Nanobody variants against the RCK C-terminal domain of BT_1229

Our target is the RCK C-terminal domain of BT_1229, an uncharacterized transporter from Bacteroides thetaiotaomicron. The site lies mostly on beta strands, where hydrophobic side chains sit among a few charged ones.

The target sequence is: EDLEIKEKDDANKTFIAAFQVHNPAIFNKSIKDIAQMSYPKFVISRLWRDGHVSIPTSDKVLKEGDRLLVITAEKNVLALTVLFGE

The starting binder is a 126-residue nanobody: EVQLVESGGGLVQPGGSLRLSCAASGRTSFLFVMAWYRQAPGKGRELVAGIFIEGPTKYADSVKGRFTISRDNAKNTLYLQMNSLRPEDTAVYYCVAARRMSLSSLRIREETFDYWGQGTLVTVSS

In silico complex, binder last:
């Protein structure tokens, strides 16, 4: 049988999600500082800026328009959408 | 919100080629995965091809070697180059996108996609 059926009810499933930084409250803050502002756990696996991709460290400072790939639980995706501003 | 608009559909003879385009617009058009689905008359929707933001692609067996999916991140545009078209490729083609995807399964599933275009008709007929 298809594993899809067995996974439907697990709201804690791990997701990868794409966000773009548009929330002014987090401009010019490091990933470490943002993580302390927010209850939902997340890991930023990739950052795109000015045509370049990197794996950011926790000291990396986020700027408006940064594009992020984030690993988090499904239940946190909505809250992280608010945090990053989409 | 993300908005997806398809273009490039039309009537083509068997063996011919078409290139479909999908323009993505909206506040955030940074999307983890984009894909093309198609729906032939009287049939369900089926995945044609998908492309992940980091580059990997996936194709339905029925189109491998004939269709090529690609993405231009600078223009926020998804493409489907369709070569060696057959009458069974006749369908409405939908551009689809998702910001997120479960890591619990390696399969691209229809429910993954939050954003759907209106569709563009491809008719392959002599």
């Amino acid at each position: 049988e298809d594993l899809e059926i067995k996974e439907k009810d697990d709201a804690n499933k791990t997701f990868i999600a794409a966000f773009q930084v548009h929330n002014p409250a987090i401009f010019n803050k490091s990933i470490k500082d943002i993580a302390q502002m927010s209850y939902p756990k997340f890991v930023i696996s990739r950052l795109w800026r000015d045509g370049h991709v990197s794996i950011p460290t926790s000291d990396k400072v986020l700027k408006e328009g940064d594009r992020l790939l984030v690993i988090t639980a499904e239940k946190n995706v909505l809250a992280l959408t608010v945090l990053f501003g989409e | 919100e993300v908005q997806l608009v398809e273009s490039g559909g039309g009537l083509v003879q068997p063996g011919g080629s078409l290139r479909l385009s999908c323009a993505a617009s909206g506040r955030t058009s940074f999307l983890f995965v984009m894909a093309w689905y198609r729906q032939a008359p009287g049939k369900g929707r089926e995945l044609v091809a998908g492309i992940f933001i980091e580059g990997p692609t996936k194709y339905a067996d029925s189109v491998k070697g004939r269709f090529t999916i690609s993405r231009d991140n600078a223009k926020n545009t998804l493409y489907l180059q369709m070569n060696s078209l057959r009458p069974e490729d006749t369908a409405v083609y939908y551009c689809v996108a998702a910001r997120r995807m479960s890591l619990s399964s390696l399969r691209i599933r229809e429910e993954t996609f939050d954003y759907w275009g209106q569709g563009t008709l491809v008719t392959v007929s002599s």

Residues are numbered sequentially along each chain, without an antibody numbering scheme. All structures and outcomes here are computed predictions, and real binding may differ.

At the start, the binder's CDR3 runs alongside a target strand, with R99, M101 and L103 making backbone hydrogen bonds to target A18, I16 and T14, respectively. In CDR1, F30 nestles among target A18, F19, W48, R67, L68 and L69, while F32 rests on target I16 and L69. In CDR2, E54 forms a salt bridge with target R46. Each variant is built from, and compared with, the best design so far, which I call the template.

We begin in CDR1, where the predicted effect of F30Y is that binding gets much weaker. Tyrosine adds only a hydroxyl, yet the binder can no longer be placed reliably on the target. Perhaps the largely hydrophobic patch around the ring offers that hydroxyl neither room nor a partner.

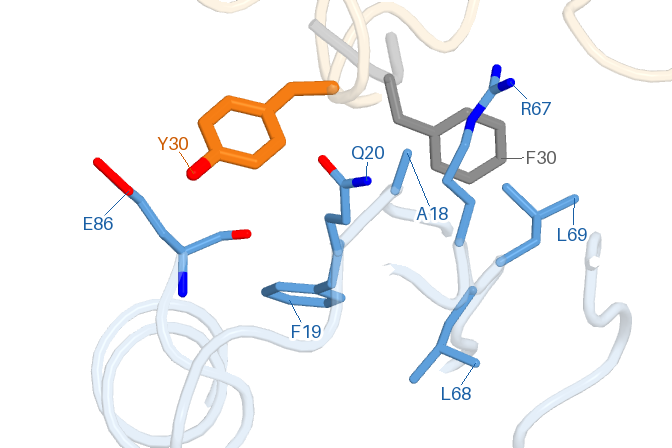
F30Y, with the old side chain in gray, the new one in orange, and target residues including A18, R67 and L69 in blue. Dashes in these pictures mark polar contacts in a single prediction; the text follows the consensus of the predictions, so the two can differ.

Computationally, the binder carrying T28H+F30I binds less well than the template. Binder T28 has no stable contact to lose, so suspicion falls on replacing the flat F30 ring with a smaller, branched side chain. The variant's pose is uncertain, though, and we cannot separate the edits.

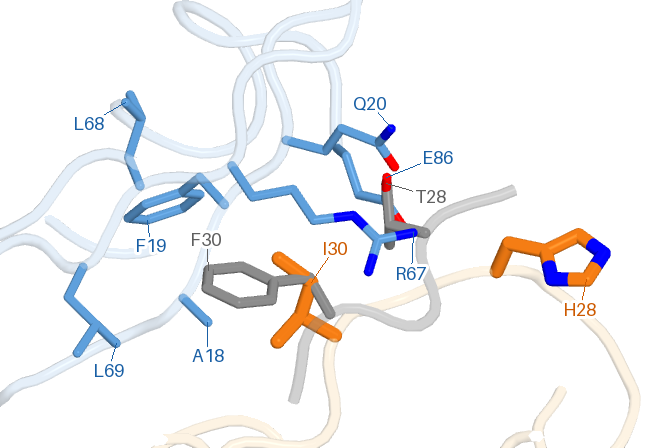
T28H+F30I, shown with target A18, F19, R67, L68 and L69.

With K58E+R99K, the binder is predicted to hold the target more tightly, and this variant becomes the template. Position 58 in CDR2 makes no lasting contact before or after. Binder K99 keeps the positive charge and the backbone bond to target A18, while binder E54 now also packs against target R46. These small differences do not tell us which edit helps.

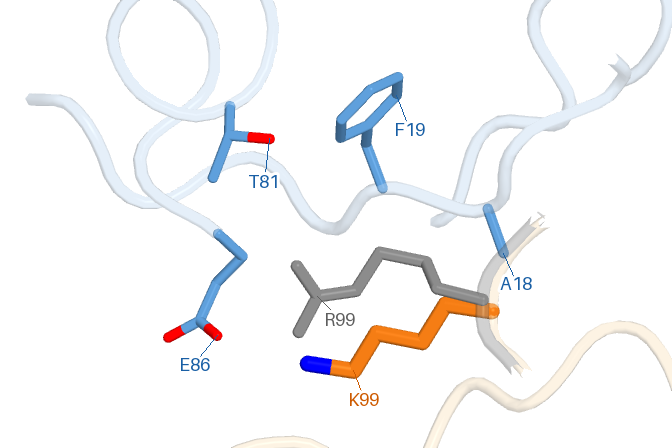
R99K beside target A18, F19, T81 and E86.

Predicted binding strength for F30N+M101F is far lower than for the template. No dependable pose emerges, so we cannot follow the backbone bond from binder 101 to target I16. A small, polar asparagine probably replaces the F30 ring poorly, although the bulkier residue in CDR3 may also contribute.

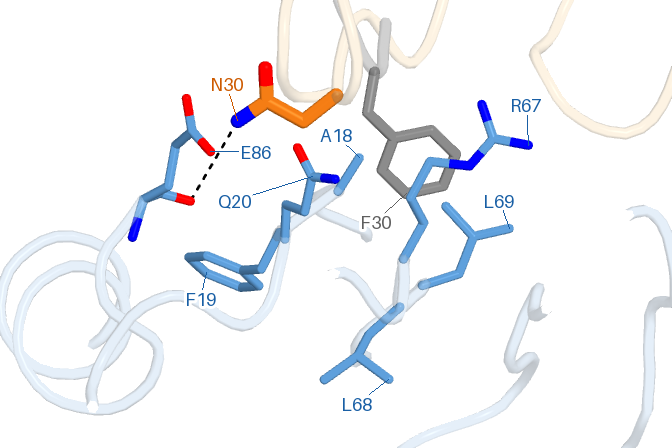
The F30N edit among target A18, F19, R67, L68 and L69.

The expected effect of F30W is that binding gets weaker. Tryptophan occupies the same patch, still touching target A18, W48, R67 and L69, and even hydrogen bonds to the backbone of target F19 and L68. But it trades packing on target Q20 and L68 for F19. I infer that the new bonds do not compensate for a poorer fit.

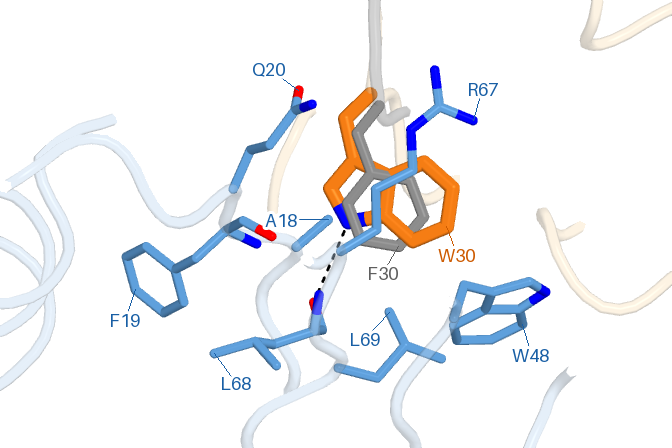
F30W surrounded by target A18, F19, W48, R67, L68 and L69.

Computationally, F32A+M101L compares very unfavorably with the template. Alanine removes the ring that covers target I16 and L69, and leucine alters the binder residue paired with that same I16. With no trustworthy pose, lost hydrophobic cover is only a plausible explanation.

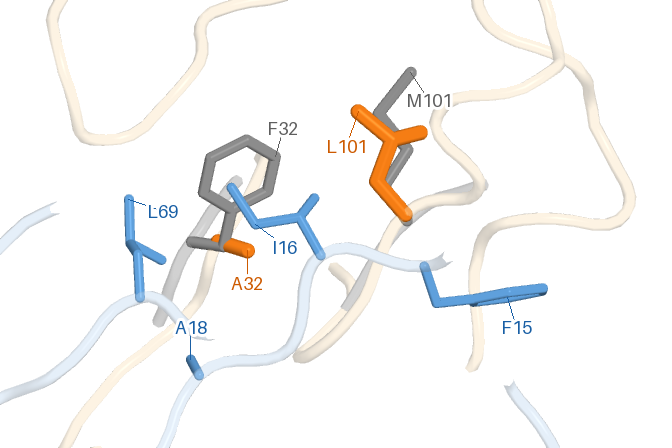
F32A+M101L with target F15, I16, A18 and L69.

With F30N+M101Y, the modelled binder appears to bind much less tightly, and its placement is unresolved. Asparagine at binder 30 has now fared badly beside two different aromatics at 101. That fits a need for the F30 ring, but it could also reflect trouble with bulk at 101.

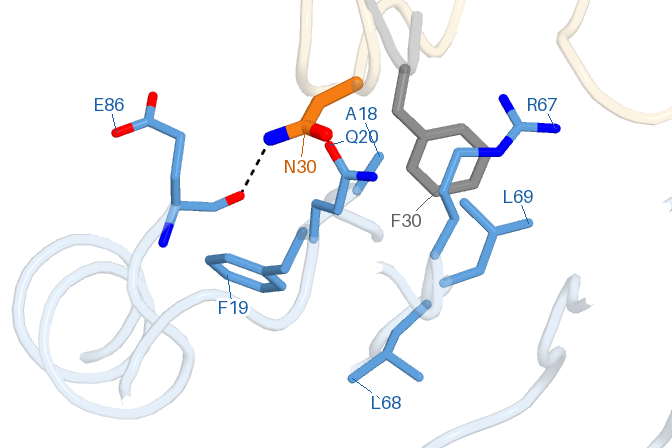
The F30N edit of this pair, with target A18, Q20, R67 and L69.

Computed binding strength for R27I seems lower than for the template. Neither side chain at this CDR1 position holds a steady contact, so the contacts do not explain the result. Target E86 is nearby, and losing a loose electrostatic attraction is one possibility.

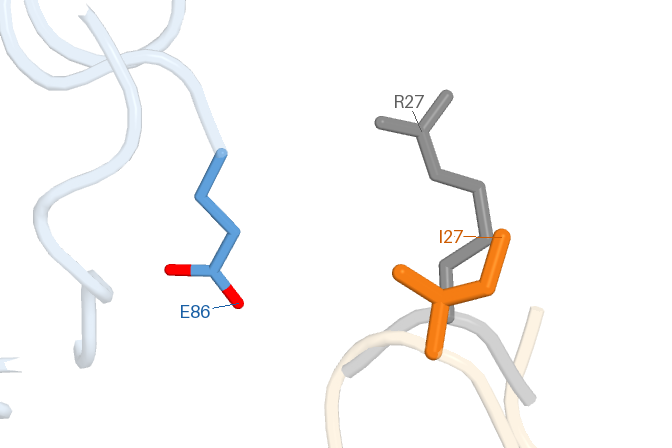
R27I and target E86.

For F30W+K99L, binding is predicted to get much weaker. Tryptophan again occupies the F30 patch, here bonding to the backbone of target L68, and binder L99 retains the backbone bond to target A18. Since F30W alone costs less on the same template, K99L seems to add a penalty, perhaps by removing a positive charge near target E86.

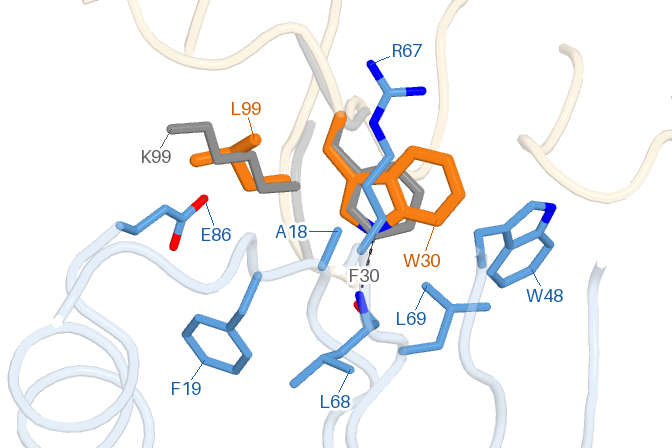
F30W+K99L with target A18, W48, R67, L68 and E86.

Computationally, the binder carrying I53V+S105D compares favorably with the template, so both edits carry forward. In CDR2, isoleucine only grazes target W48 and L69, whereas the shorter valine settles against both. Position 105 in CDR3 has no stable contact either way. Elsewhere, binder R27 and N73 gain backbone hydrogen bonds with target H22 and R67, respectively, and binder L103 reaches target I71. Valine may let the binder seat more closely, though neither edit is tested alone.

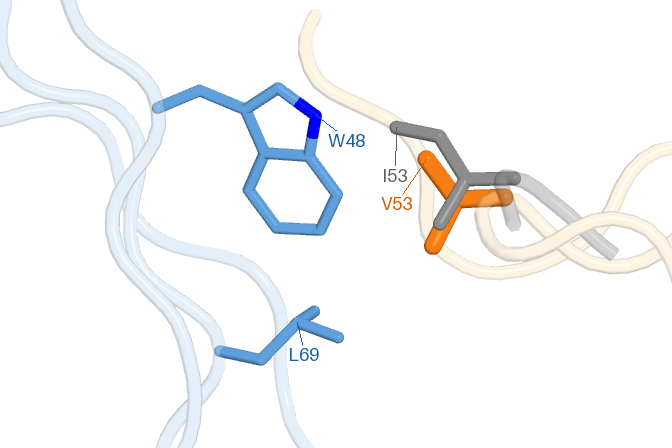
I53V next to target W48 and L69.

With L103P, the binder is predicted to bind far less tightly. This CDR3 leucine lies against target T14, F15, I16 and I71 and shares a backbone bond with T14. Proline has no amide hydrogen to donate, restricts the backbone and has less reach. It probably disrupts both strand pairing and packing, although the variant gives no reliable pose to inspect.

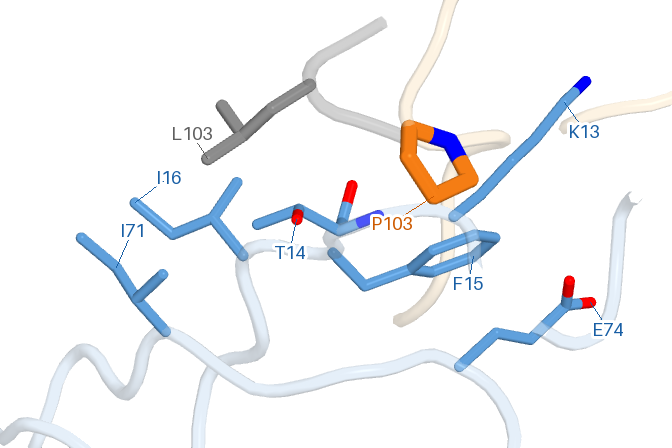
L103P laid onto the template's pose, with target T14, F15, I16 and I71.

Predicted binding strength for L31F is higher than for the template, and the edit is kept. Both side chains at this CDR1 position merely brush target A18. The salt bridge to target E86 passes from binder K99 to R27, and binder F30 loses its packing on target L69. Direct contacts do not explain the gain; the ring may instead shape the loop.

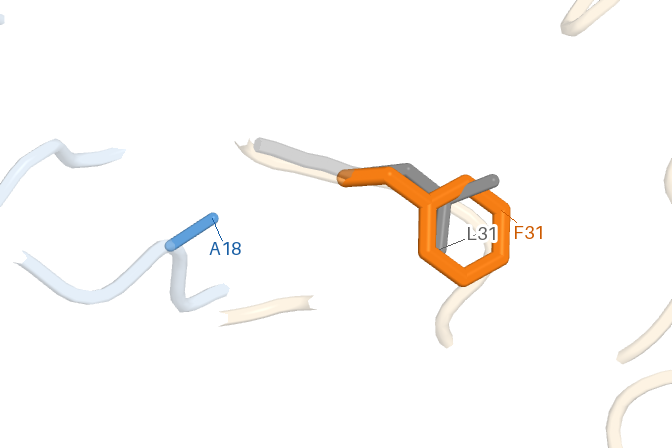
L31F beside target A18.

The expected effect of S102G+S104E is that binding gets neither stronger nor weaker, so the template stays. In CDR3, glycine loosens serine's contact with target F15, and the new glutamate only skims target K13. Target E86 switches its salt bridge back to binder K99. Neither serine seems essential, unless the effects cancel.

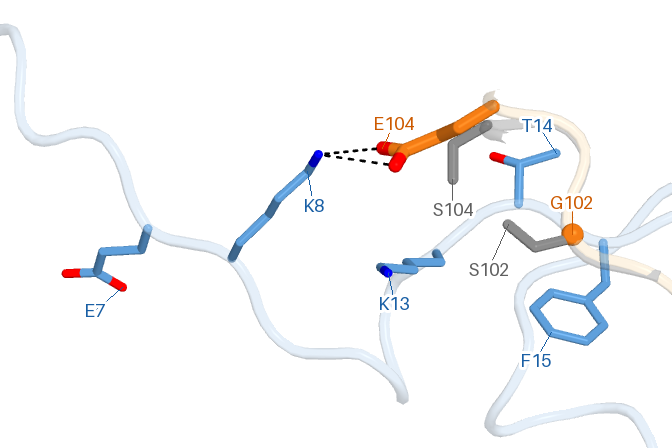
S102G+S104E with target K13, T14 and F15.

Computationally, the binder carrying F32V+M101G binds far less well than the template. Valine touches target I16, A17 and A18 but no longer reaches L69, and binder E54 loses its packing against target W48. Glycine preserves the backbone bond to target I16. Strand pairing thus seems insufficient without one or both of the larger side chains.

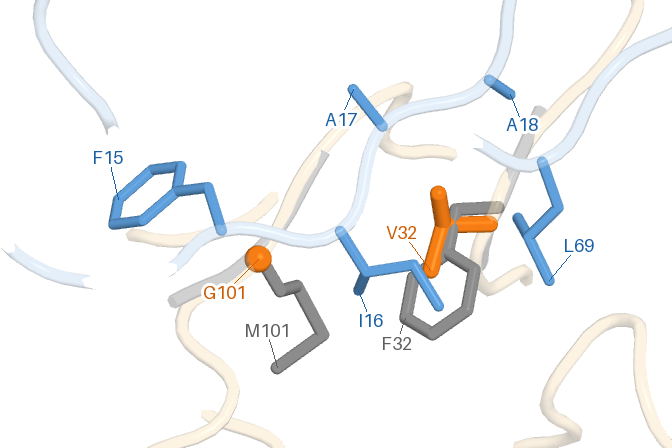
F32V+M101G with target I16, A17, A18 and L69.

With F32S+S102N, the modelled binder appears to bind much less tightly. Asparagine keeps the contact with target F15, but serine at binder 32 hardly reaches target I16, A18 or L69. Binder M101 now leans on target I16, while binder E54 again slips off target W48. The missing F32 ring is the likeliest cause, since every variant lacking it fares much worse, though always with a second edit.

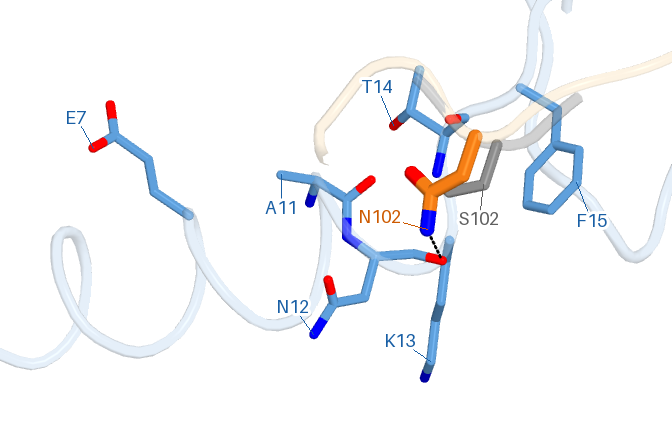
The S102N edit near target K13, T14 and F15.

Computed binding strength for R27K+R100G seems level with the template, which we retain. Lysine loses arginine's salt bridge to target E86, and glycine gives up the packing of binder R100 on target F15, A17 and V77. Binder F30 and L103 also shed some packing. Binder K99 may compensate, adding a hydrogen bond to the backbone of target A18 and contact with target F19.

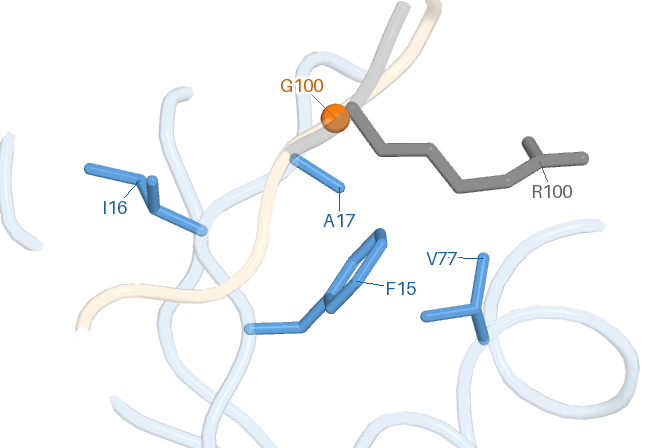
The R100G edit with target F15, I16, A17 and V77.

The predicted effect of T28Y+L106Q is that binding stays about the same, and the template is unchanged. Tyrosine keeps threonine's contact with target E86 and adds target H22, while position 106 in CDR3 remains without a steady partner. Binder K99 takes over the E86 salt bridge, and binder L103 loses target I71. Extra contact at this edge brings no evident net benefit.

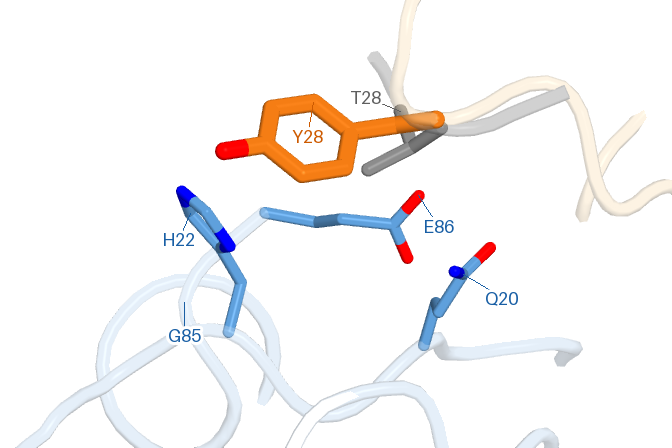
The T28Y edit with target Q20, H22, G85 and E86.

The best design overall therefore carries L31F+I53V+K58E+R99K+S105D. It is predicted to bind far better than the start, with a confidently modelled interface.

Its sequence is: EVQLVESGGGLVQPGGSLRLSCAASGRTSFFFVMAWYRQAPGKGRELVAGIFVEGPTEYADSVKGRFTISRDNAKNTLYLQMNSLRPEDTAVYYCVAAKRMSLSDLRIREETFDYWGQGTLVTVSS

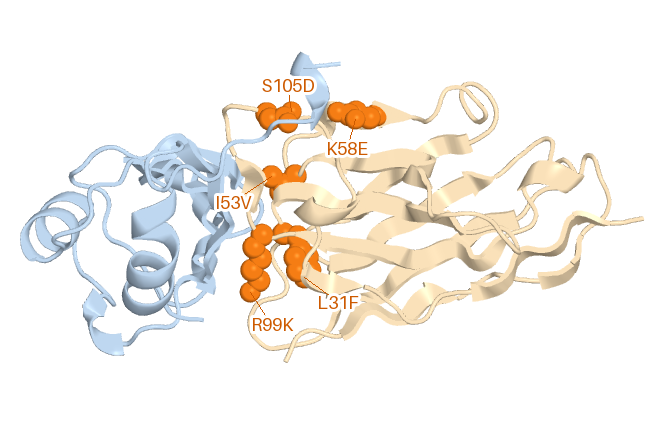
The whole final complex, with the target in pale blue, the binder in pale orange and the side chains that differ from the start as orange spheres.

So what does this target want? The predictions favor a CDR3 that pairs with the target strand through binder positions 99, 101 and 103, with leucine rather than proline at 103. They favor phenylalanine at binder 30, where even tyrosine and tryptophan fall short, and probably at 32, covering target I16 and L69. Phenylalanine also beats leucine at binder 31. In CDR2, the favored design sets a compact valine at 53 against target W48 and L69, and keeps binder E54 paired with target R46.

Positive side chains at binder 27 and 99, near target E86, appear preferable to aliphatic ones. Keeping binder M101 is prudent, although its role is never isolated, while positions 28, 100, 102, 104 and 106 look more forgiving. Above all, the predictions favor avoiding small or polar replacements at binder 30 and 32, and anything that interrupts the CDR3 backbone pairing.